# Designing a minibinder for a UPF0262 family protein

The target is a UPF0262 family protein from Alphaproteobacteria.

Target sequence: MADRADESRFQIASVSLDERLVLRRTPEIEQERAVAIFDLVERNRFRLLEGPAGPYALHLAVVERKLALRVAAPDGSPPVNISISLGGFRRVVKDYFTVCDSYYEAIKRLSPSQIEAIDMGRRALHDEGADKLQQALAAHVELDHDTARRLFTLLCVLHFRARSE

Starting binder: EILFAYEEDGLLFPVVRIISPDTGEPKTVAVTVRKENLEFFFDELYSDDLSEADKEAAKKLILDYLSQ

Folding the sequences together gives this model.
């Protein structure tokens, strides 16, 4: 099925990240960043509850303890700015990075079957973080869970960058 | 195609784009490869939508990359 104008009204068409802060890049984080951006651009559901229709250009930044989303519509309207407090994400983001570190250390020495529990835990924490983000955005945006999962990945990438400055 | 690949500590971290043999849809796949014995670890965050055919397509691209 080809894309239609009505479907694009509820979609992100492009994503940019504020990556001005110096950050130690790791291969696994770069993989996750790339997949999240490609997957978001390929398929997503993201609609402003109060504001113009898409397709949107989305800019993400983490400033101090807030996730800032700037949503630009193609009709020339001023961008819509959304700010989400990250205080409720501290544990899930910390635990996610801890398990990711354990996963990459384990993958150096252990078989795929031996790391299955670690990988399942990594998925569970990611899903928890995505659920929290979807709930936090619900007052501003209608989005599906897969879109929230990819946005949570980008939050983790940006949060790591902000802390490393 | 291989979008990029990082190497660290005997591991390769490729990101590849395939056309799914089962669906014809493009998919972006993150894989970790232990270069010593060519073991492939498909990341479970991304593997929910990957068929065994998708994984074999990605593996083939990575093996070709490594043979160059």
């Amino acid at each position: 099925m080809a894309d239609r104008a009505d479907e694009s009204r509820f979609q992100i068409a492009s994503v940019s990240l504020d990556e001005r802060l110096v950050l130690r890049r790791t291969p696994e984080i770069e993989q996750e960043r790339a997949v999240a951006i490609f997957d978001l651009v390929e398929r997503n559901r993201f609609r402003l509850l109060e504001g113009p229709a898409g397709p949107y250009a989305l800019h993400l930044a983490v400033v101090e303890r807030k996730l800032a989303l700037r949503v630009a519509a193609p009709d020339g309207s001023p961008p819509v700015n959304i700010s989400i407090s990250l205080g409720g994400f501290r544990r899930v983001v910390k635990d996610y990075f801890t398990v990711c570190d354990s996963y990459y250390e384990a993958i150096k020495r252990l078989s795929p079957s031996q790391i299955e529990a670690i990988d399942m835990g990594r998925r569970a924490l990611h899903d928890e973080g995505a659920d929290k983000l979807q709930q936090a955005l619900a007052a501003h945006v209608e989005l599906d869970h897969d879109t929230a999962r990819r946005l949570f990945t980008l939050l983790c990438v940006l949060h790591f960058r902000a802390r490393s400055e | 195609e291989i979008l990029f690949a990082y190497e660290e500590d005997g591991l390769l971290f490729p990101v590849v784009r395939i056309i799914s043999p089962d669906t014809g849809e493009p998919k972006t796949v993150a894989v970790t490869v232990r270069k010593e014995n060519l073991e492939f670890f498909f990341d479970e965050l991304y593997s929910d939508d990957l068929s065994e055919a998708d994984k074999e397509a990605a593996k083939k691209l990575i093996l070709d990359y490594l043979s160059q």

Every structure and outcome here is a model's prediction, and none has been measured experimentally.

## Candidate 1

The template, our best binder so far, begins as the starting sequence. Its Phe13 rests on the target's Pro27, Gln31 and Tyr104, Glu44 lies beside the like-charged target Asp119, and Tyr46 touches target Arg150. Would Phe13Tyr, Glu44Gln and Tyr46His make the binder better?

Prediction: Probably, yes. Tyr13 hydrogen-bonds to target Glu28, Gln44 keeps its backbone bonds to target Asp119 and Arg123, and His46 settles against target Glu32 and Val35. The added bond and reduced repulsion may both help. This becomes the template.

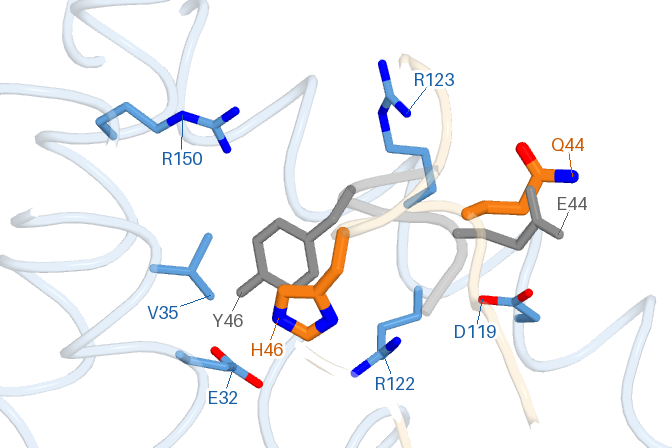
Tyr46His and Glu44Gln near target Glu32, Val35, Asp119 and Arg150, with old side chains gray, new ones orange and target residues blue. In every panel, a dashed line is a polar contact in that particular model; the text goes by what most predictions agree on, which may be fewer bonds.

## Candidate 2

Binder Phe4 touches target Ala34, and binder Leu11 touches target Lys108. Binder Asp43 forms a salt bridge with target Arg122, close to acidic Asp119. Are Phe4Tyr, Leu11Lys and Asp43Glu likely to harm binding?

Prediction: Yes, likely very harmful. No reliable complex emerges. Lys11 could repel target Lys108, and Glu43 may reach further into acidic surroundings. The template stays.

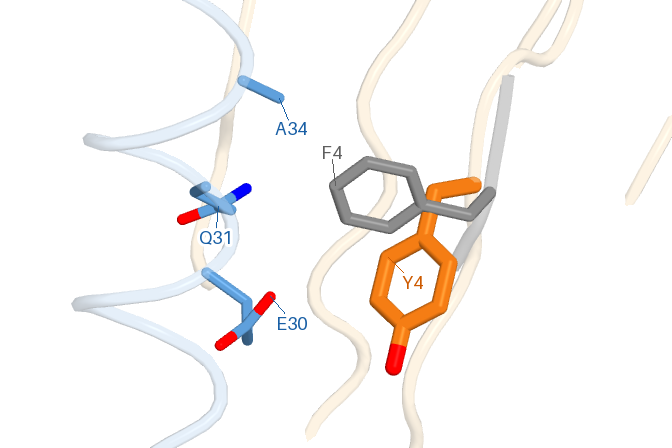
Phe4Tyr, laid onto the template's pose, near target Glu30, Gln31 and Ala34.

## Candidate 3

The binder's Glu8 contacts target Pro27, its Arg17 grazes target Glu42, and its Phe41 covers target Ile107, Pro112 and Ile115. Is the binder worse after Glu8Asp, Arg17Asp and Phe41Gly?

Prediction: Yes, it binds worse, and its placement is uncertain. Glycine would leave a hydrophobic patch uncovered, while Asp17 would bring negative charge toward target Glu42. We keep the template.

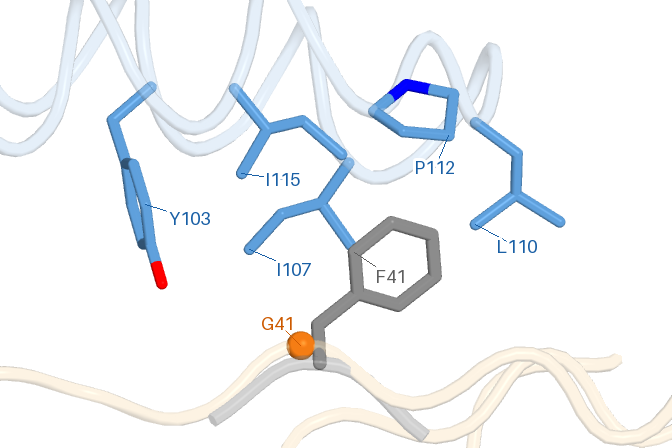
Phe41Gly beside target Ile107, Pro112 and Ile115.

## Candidate 4

Binder Glu8 and Val15 lie against target Pro27 and Gln31, respectively, while binder Asp43 pairs with target Arg122. Do Glu8Val, Val15Ser and Asp43Glu strengthen the hold on the target?

Prediction: No, binding gets much weaker, with no dependable pose. Serine offers less nonpolar surface than valine. Glu43 recurs in a large loss, making it a suspect, though it is never tested alone. Nothing carries forward.

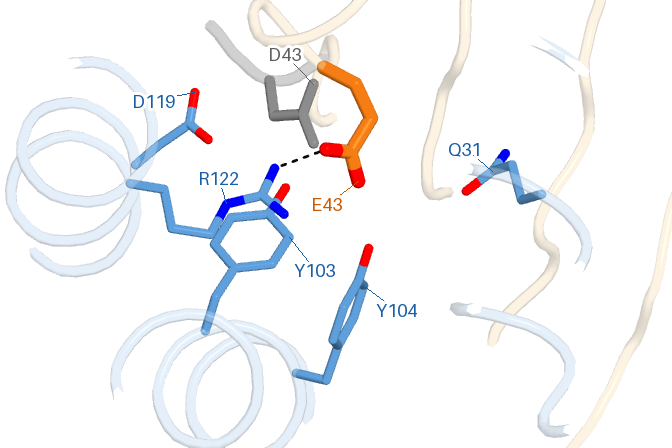
Asp43Glu among target Gln31, Tyr103, Asp119 and Arg122.

## Candidate 5

In the binder, Phe4 meets target Ala34, Glu39 brushes target Pro112, and Asp48 forms a salt bridge with target Arg123. What is the net effect of Phe4His, Glu39Phe and Asp48Val?

Prediction: Essentially no net effect on binding. His4 lies on target Glu30 and Ala34, Phe39 covers target Pro112 and Ile115, and Val48 gives up the salt bridge. Extra packing may offset that lost charge pair. The template stands.

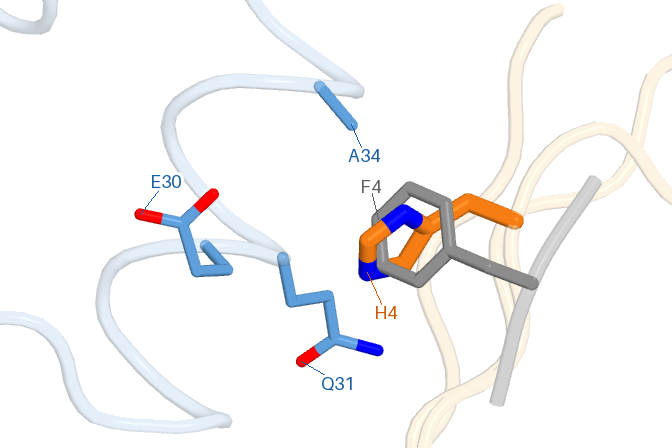
Phe4His against target Glu30, Gln31 and Ala34.

## Candidate 6

Binder Arg17 just reaches target Glu42, while binder Arg34 hydrogen-bonds to the backbone of target Ile107 and Leu110. With Arg17Lys and Arg34Pro, is the binder stronger than the template, or weaker?

Prediction: Much weaker, and it cannot be placed with confidence. Lysine preserves the charge at 17, so proline is the likelier cause: it cannot donate arginine's hydrogen bonds and tends to disrupt strands. Both substitutions are dropped.

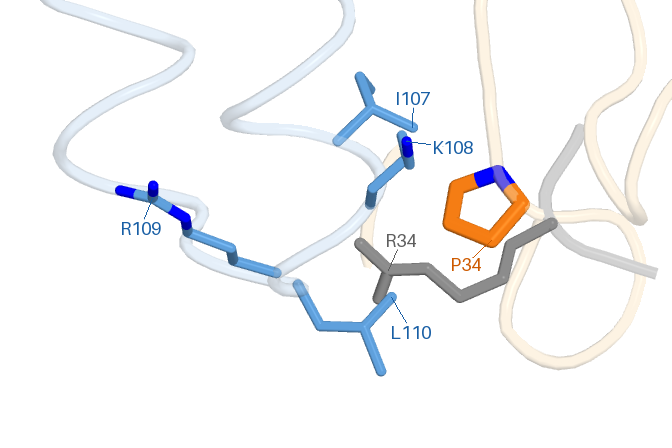
Arg34Pro near target Ile107, Lys108, Arg109 and Leu110.

## Candidate 7

Binder Pro14 makes a backbone hydrogen bond to target Gln31, and binder Thr28 sits on target Val35 and Phe38. Would Pro14Thr and Thr28Ile improve the binder?

Prediction: Probably, yes. Thr14 keeps the backbone bond, Ile28 spreads across target Phe38, Asp39 and Glu42, and binder Thr32 gains a hydrogen bond to target Gln31. Threonine generally suits a strand better than proline, and isoleucine offers this helix more packing surface, so either could contribute. This is the new template.

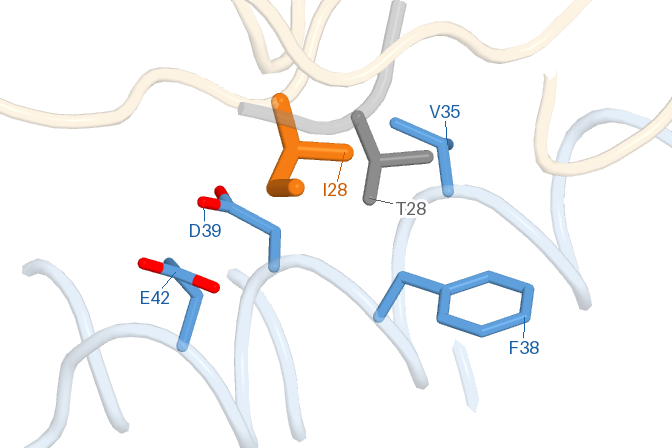
Thr28Ile alongside target Val35, Phe38, Asp39 and Glu42.

## Candidate 8

Binder Phe4 now spans target Glu30, Gln31 and Ala34. Binder Tyr13 contacts target Pro27, Glu28, Gln31 and Tyr104, and binder Arg34 holds the target's backbone. Are Phe4Leu, Tyr13Ile and Arg34Ile likely to hurt binding?

Prediction: Yes, likely severely. Leu4 and Ile34 make only glancing contact, and Ile13 loses target Glu28 and Tyr104. These aliphatic side chains seem to lack the reach of the originals, and none can hydrogen-bond. The template remains.

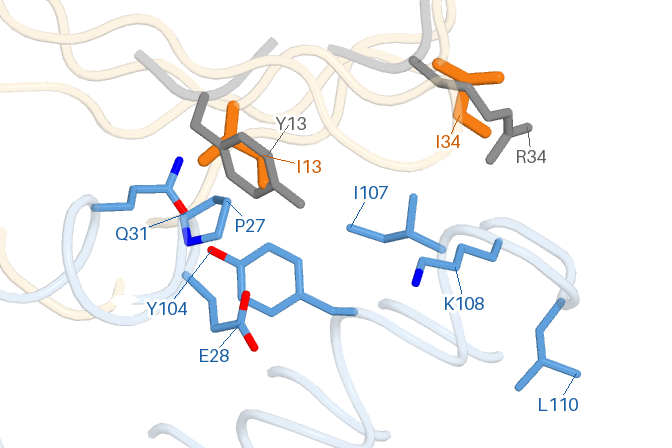
Tyr13Ile and Arg34Ile near target Glu28, Tyr104, Ile107 and Leu110.

## Candidate 9

Binder Phe4 lies along the target helix at Ala34, binder Glu39 meets target Ser111 and Pro112, and binder His46 touches target Val35 and Thr153. Is binding worse after Phe4Leu, Glu39Leu and His46Phe?

Prediction: Yes, far worse, with no trustworthy pose. Hydrophobic Phe39 was tolerated earlier, so suspicion falls more on the missing ring at 4 or the lost polarity at 46. We retain the template.

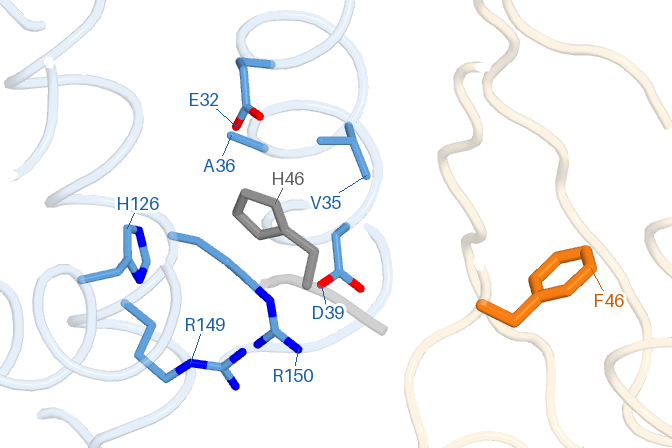
His46Phe, overlaid on the template's pose, near target Glu32, Val35 and Asp39.

## Candidate 10

Binder Val15 nestles against target Ala34 and Val35, binder Val31 bonds through its backbone to target Gln31, and binder Asp43 pairs with target Arg122. Do Val15Asp, Val31Tyr and Asp43His tighten the hold?

Prediction: No, binding weakens greatly. Tyr31 keeps the backbone bond, but Asp15 leaves the nonpolar patch. His43 touches target Tyr103 and trades its salt bridge for a backbone bond, while binder Arg17 loses its bridge to target Glu42. A charge facing nonpolar residues plausibly contributes. The template is unchanged.

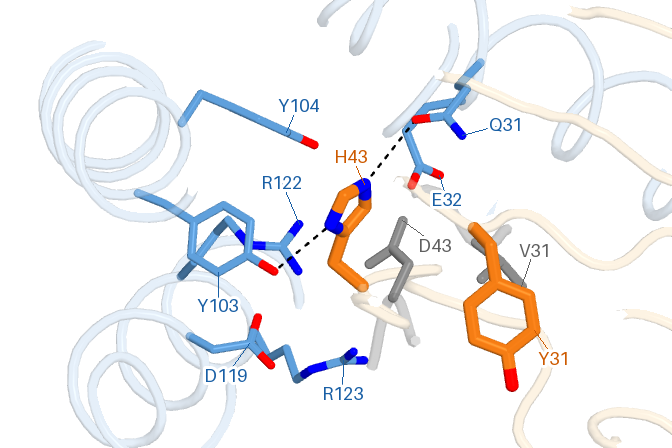
Asp43His and Val31Tyr near target Gln31, Tyr103, Asp119 and Arg122.

## Candidate 11

Binder Tyr13 hydrogen-bonds to target Glu28, binder Ala30 faces target Gln31 and Val35, and binder Leu45 contacts target Tyr96, Arg122, Arg123 and His126. What is the net effect of Tyr13His, Ala30Met and Leu45Ile?

Prediction: A large net loss in binding. Met30 and Ile45 keep their predecessors' partners, but His13 loses target Pro27 and Glu28. Binder Val31 and Thr32 also lose their hydrogen bonds to target Gln31, suggesting that the strand sits less well. None of these is kept.

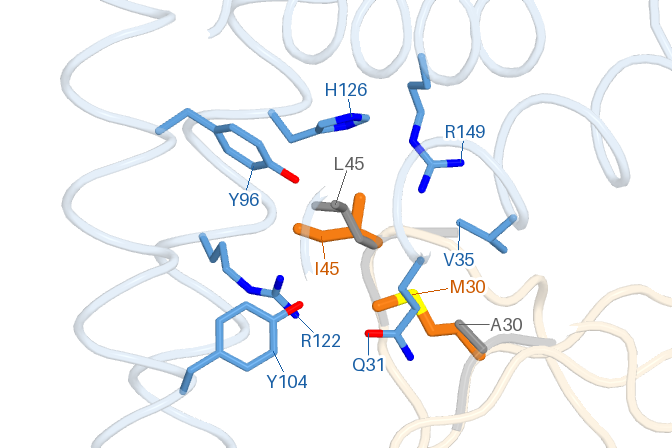
Leu45Ile and Ala30Met near target Gln31, Val35, Tyr96 and His126.

## Candidate 12

Binder Ile28 covers target Phe38, Asp39 and Glu42, binder Ala30 meets target Gln31 and Val35, and binder Gln44 makes a backbone bond to target Arg123. Do Ile28Asn, Ala30Phe and Gln44Lys give a stronger binder or a weaker one?

Prediction: Neither; it binds about equally well. Asn28 exchanges packing for hydrogen bonds to target Asp39 and Glu42, Phe30 adds contact with target Glu32, and Lys44 sits by the like-charged target Arg123. Gains and costs may cancel, and Phe30 shows that bulk can fit here. The template stays.

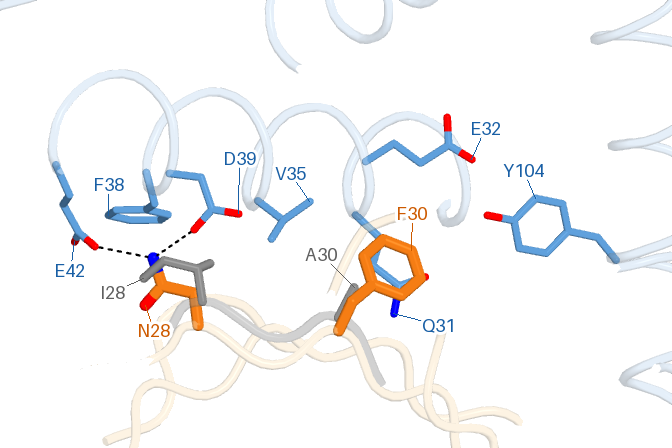
Ile28Asn and Ala30Phe near target Glu32, Val35, Asp39 and Glu42.

## Candidate 13

Binder Ala30 rests on target Gln31 and Val35, binder Arg34 bonds to the backbone of target Ile107 and Leu110, and binder Gln44 bonds to target Arg123. Would Ala30Gly, Arg34Tyr and Gln44Phe make a better binder?

Prediction: Probably not; it looks far worse, and the pose is unresolved. Glycine removes packing and can loosen a strand, while tyrosine is unlikely to reproduce arginine's several hydrogen bonds. We keep the template.

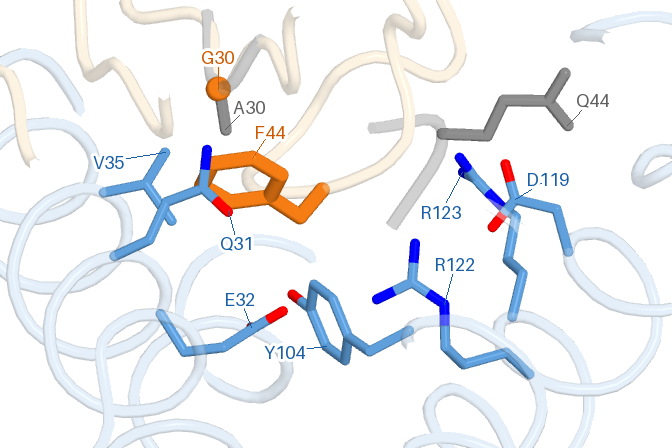
Gln44Phe and Ala30Gly, placed on the template's pose, near target Gln31, Val35 and Arg123.

## Candidate 14

Binder Val29 and Phe42 only skim target Val35 and Asp119, respectively, while binder His46 contacts target Val35 and Thr153. Are Val29Ala, Phe42Lys and His46Glu likely to be harmful?

Prediction: Yes, likely very harmful, leaving no credible pose. The slight contacts at 29 and 42 do not explain this, though those residues may support the binder's fold. Glu46 could also be repelled by target Glu32 and Asp39. The template stands.

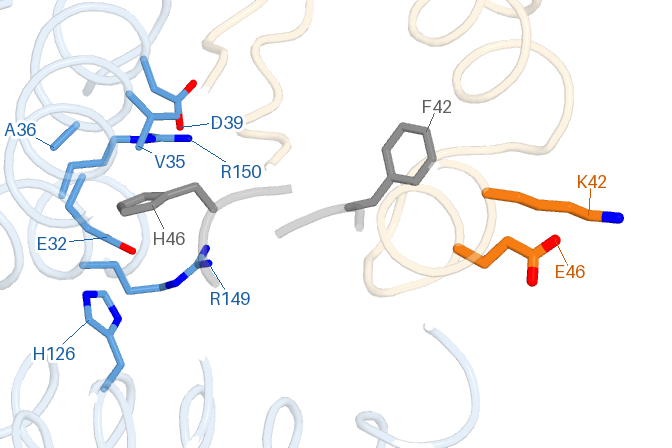
His46Glu and Phe42Lys, superimposed on the template's pose, with target Glu32, Val35 and Asp39.

## Candidate 15

Binder Phe4 spans target Glu30, Gln31 and Ala34, and binder Phe41 covers target Ile107, Ser111, Pro112 and Ile115. Binder Asp43 pairs with target Arg122 but lies near acidic Glu32 and Asp119. Is the binder worse after Phe4Trp, Phe41Leu and Asp43Lys?

Prediction: No, it binds better. Trp4 keeps the same partners, and Leu41 retains both target isoleucines. Lys43 forms salt bridges with target Glu28 and Glu32 and hydrogen-bonds to Gln31, while binder Tyr13 loses its bond to Glu28. Matching this acidic region probably outweighs repulsion from target Arg122, although lysine's share is not isolated. This becomes the template.

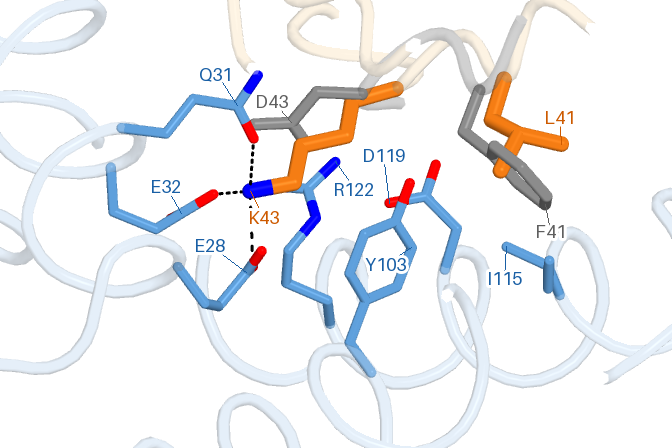
Asp43Lys and Phe41Leu among target Glu28, Glu32, Ile115 and Arg122.

## Candidate 16

Binder Trp4 and Val15 both touch target Ala34, and binder Arg34 now bonds to the backbone of target Ala106, Ile107 and Leu110. Do Trp4Arg, Val15Tyr and Arg34Val strengthen the hold?

Prediction: No, binding gets far weaker, without a reliable pose. Arg4 gives up the ring, Tyr15 may crowd the helix, and valine's side chain cannot hydrogen-bond. Any could be responsible. Nothing carries forward.

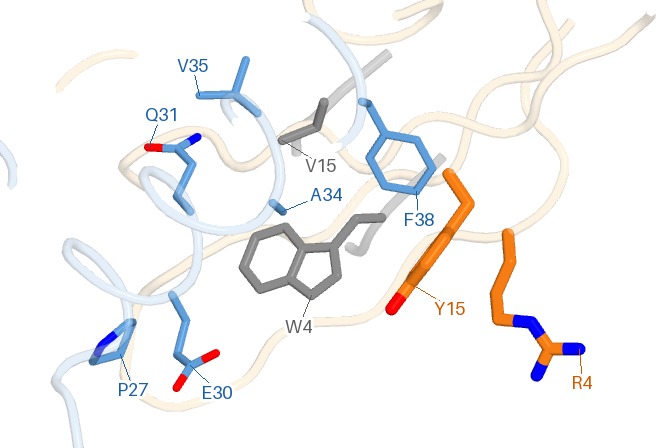
Trp4Arg and Val15Tyr, laid onto the template's pose, near target Glu30, Ala34, Val35 and Phe38.

## Candidate 17

Binder Tyr6 rests on target Pro27, and binder Thr32 hydrogen-bonds to target Gln31. What is the net effect of Tyr6Glu and Thr32Ile?

Prediction: A large net loss in binding. Glu6 leaves Pro27 and grazes the like-charged target Glu30, while Ile32 touches target Ile107 but loses the hydrogen bond. That new packing apparently cannot replace what is lost. The template remains.

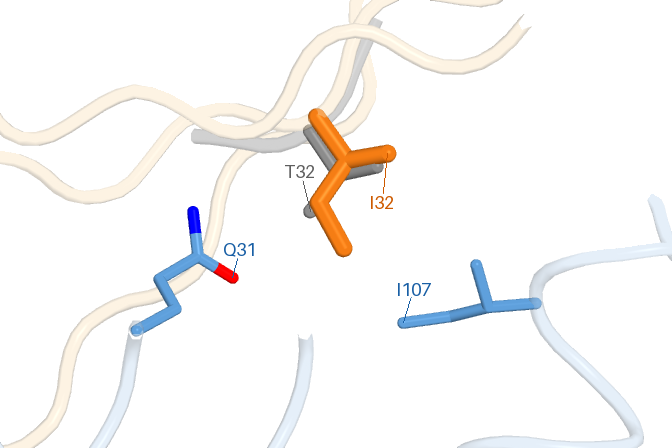
Thr32Ile near target Gln31 and Ile107.

## What this target wants

The best design is candidate 15, which also carries the substitutions of candidates 1 and 7. It is predicted to bind far better than the start, with a confidently modelled interface.

Final binder: EILWAYEEDGLLYTVVRIISPDTGEPKIVAVTVRKENLEFLFKQLHSDDLSEADKEAAKKLILDYLSQ

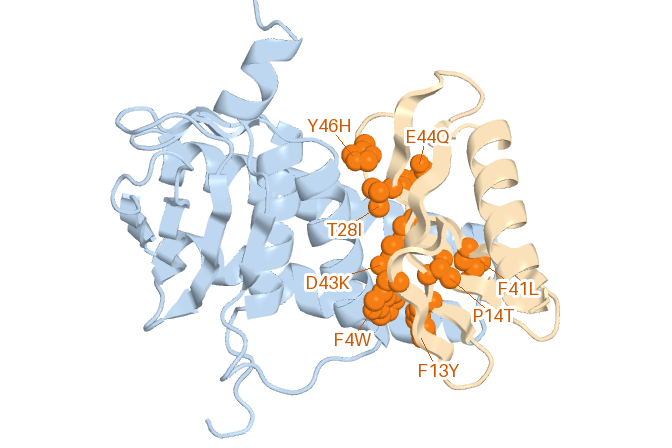
The final complex, with target pale blue, binder pale orange and side chains that differ from the start as orange spheres.

The predictions favor binder strands laid along the target helix from Pro27 to Glu42. Target Gln31 is central, hydrogen-bonding to binder Thr32, Lys43 and the backbones of Thr14 and Val31. Around it they favor binder rings at 4, 6 and 13, compact nonpolar Val15, and either isoleucine for packing or asparagine for hydrogen bonding at 28.

Elsewhere they favor binder Arg34 against the target backbone at Ala106, Ile107 and Leu110, leucine or phenylalanine at 41 over target Ile107 and Ile115, and Lys43 facing target Glu28 and Glu32. In the binder's loop, they favor uncharged, polar Gln44 and His46.

Because substitutions came in groups, individual blame remains an inference. Still, every candidate replacing binder Arg34 or Val15 is predicted to bind far worse. The predictions also discourage losing the rings at 4, 6 or 13, removing the hydroxyl at 32, glycine at 30 or 41, and glutamate at 43 or 46.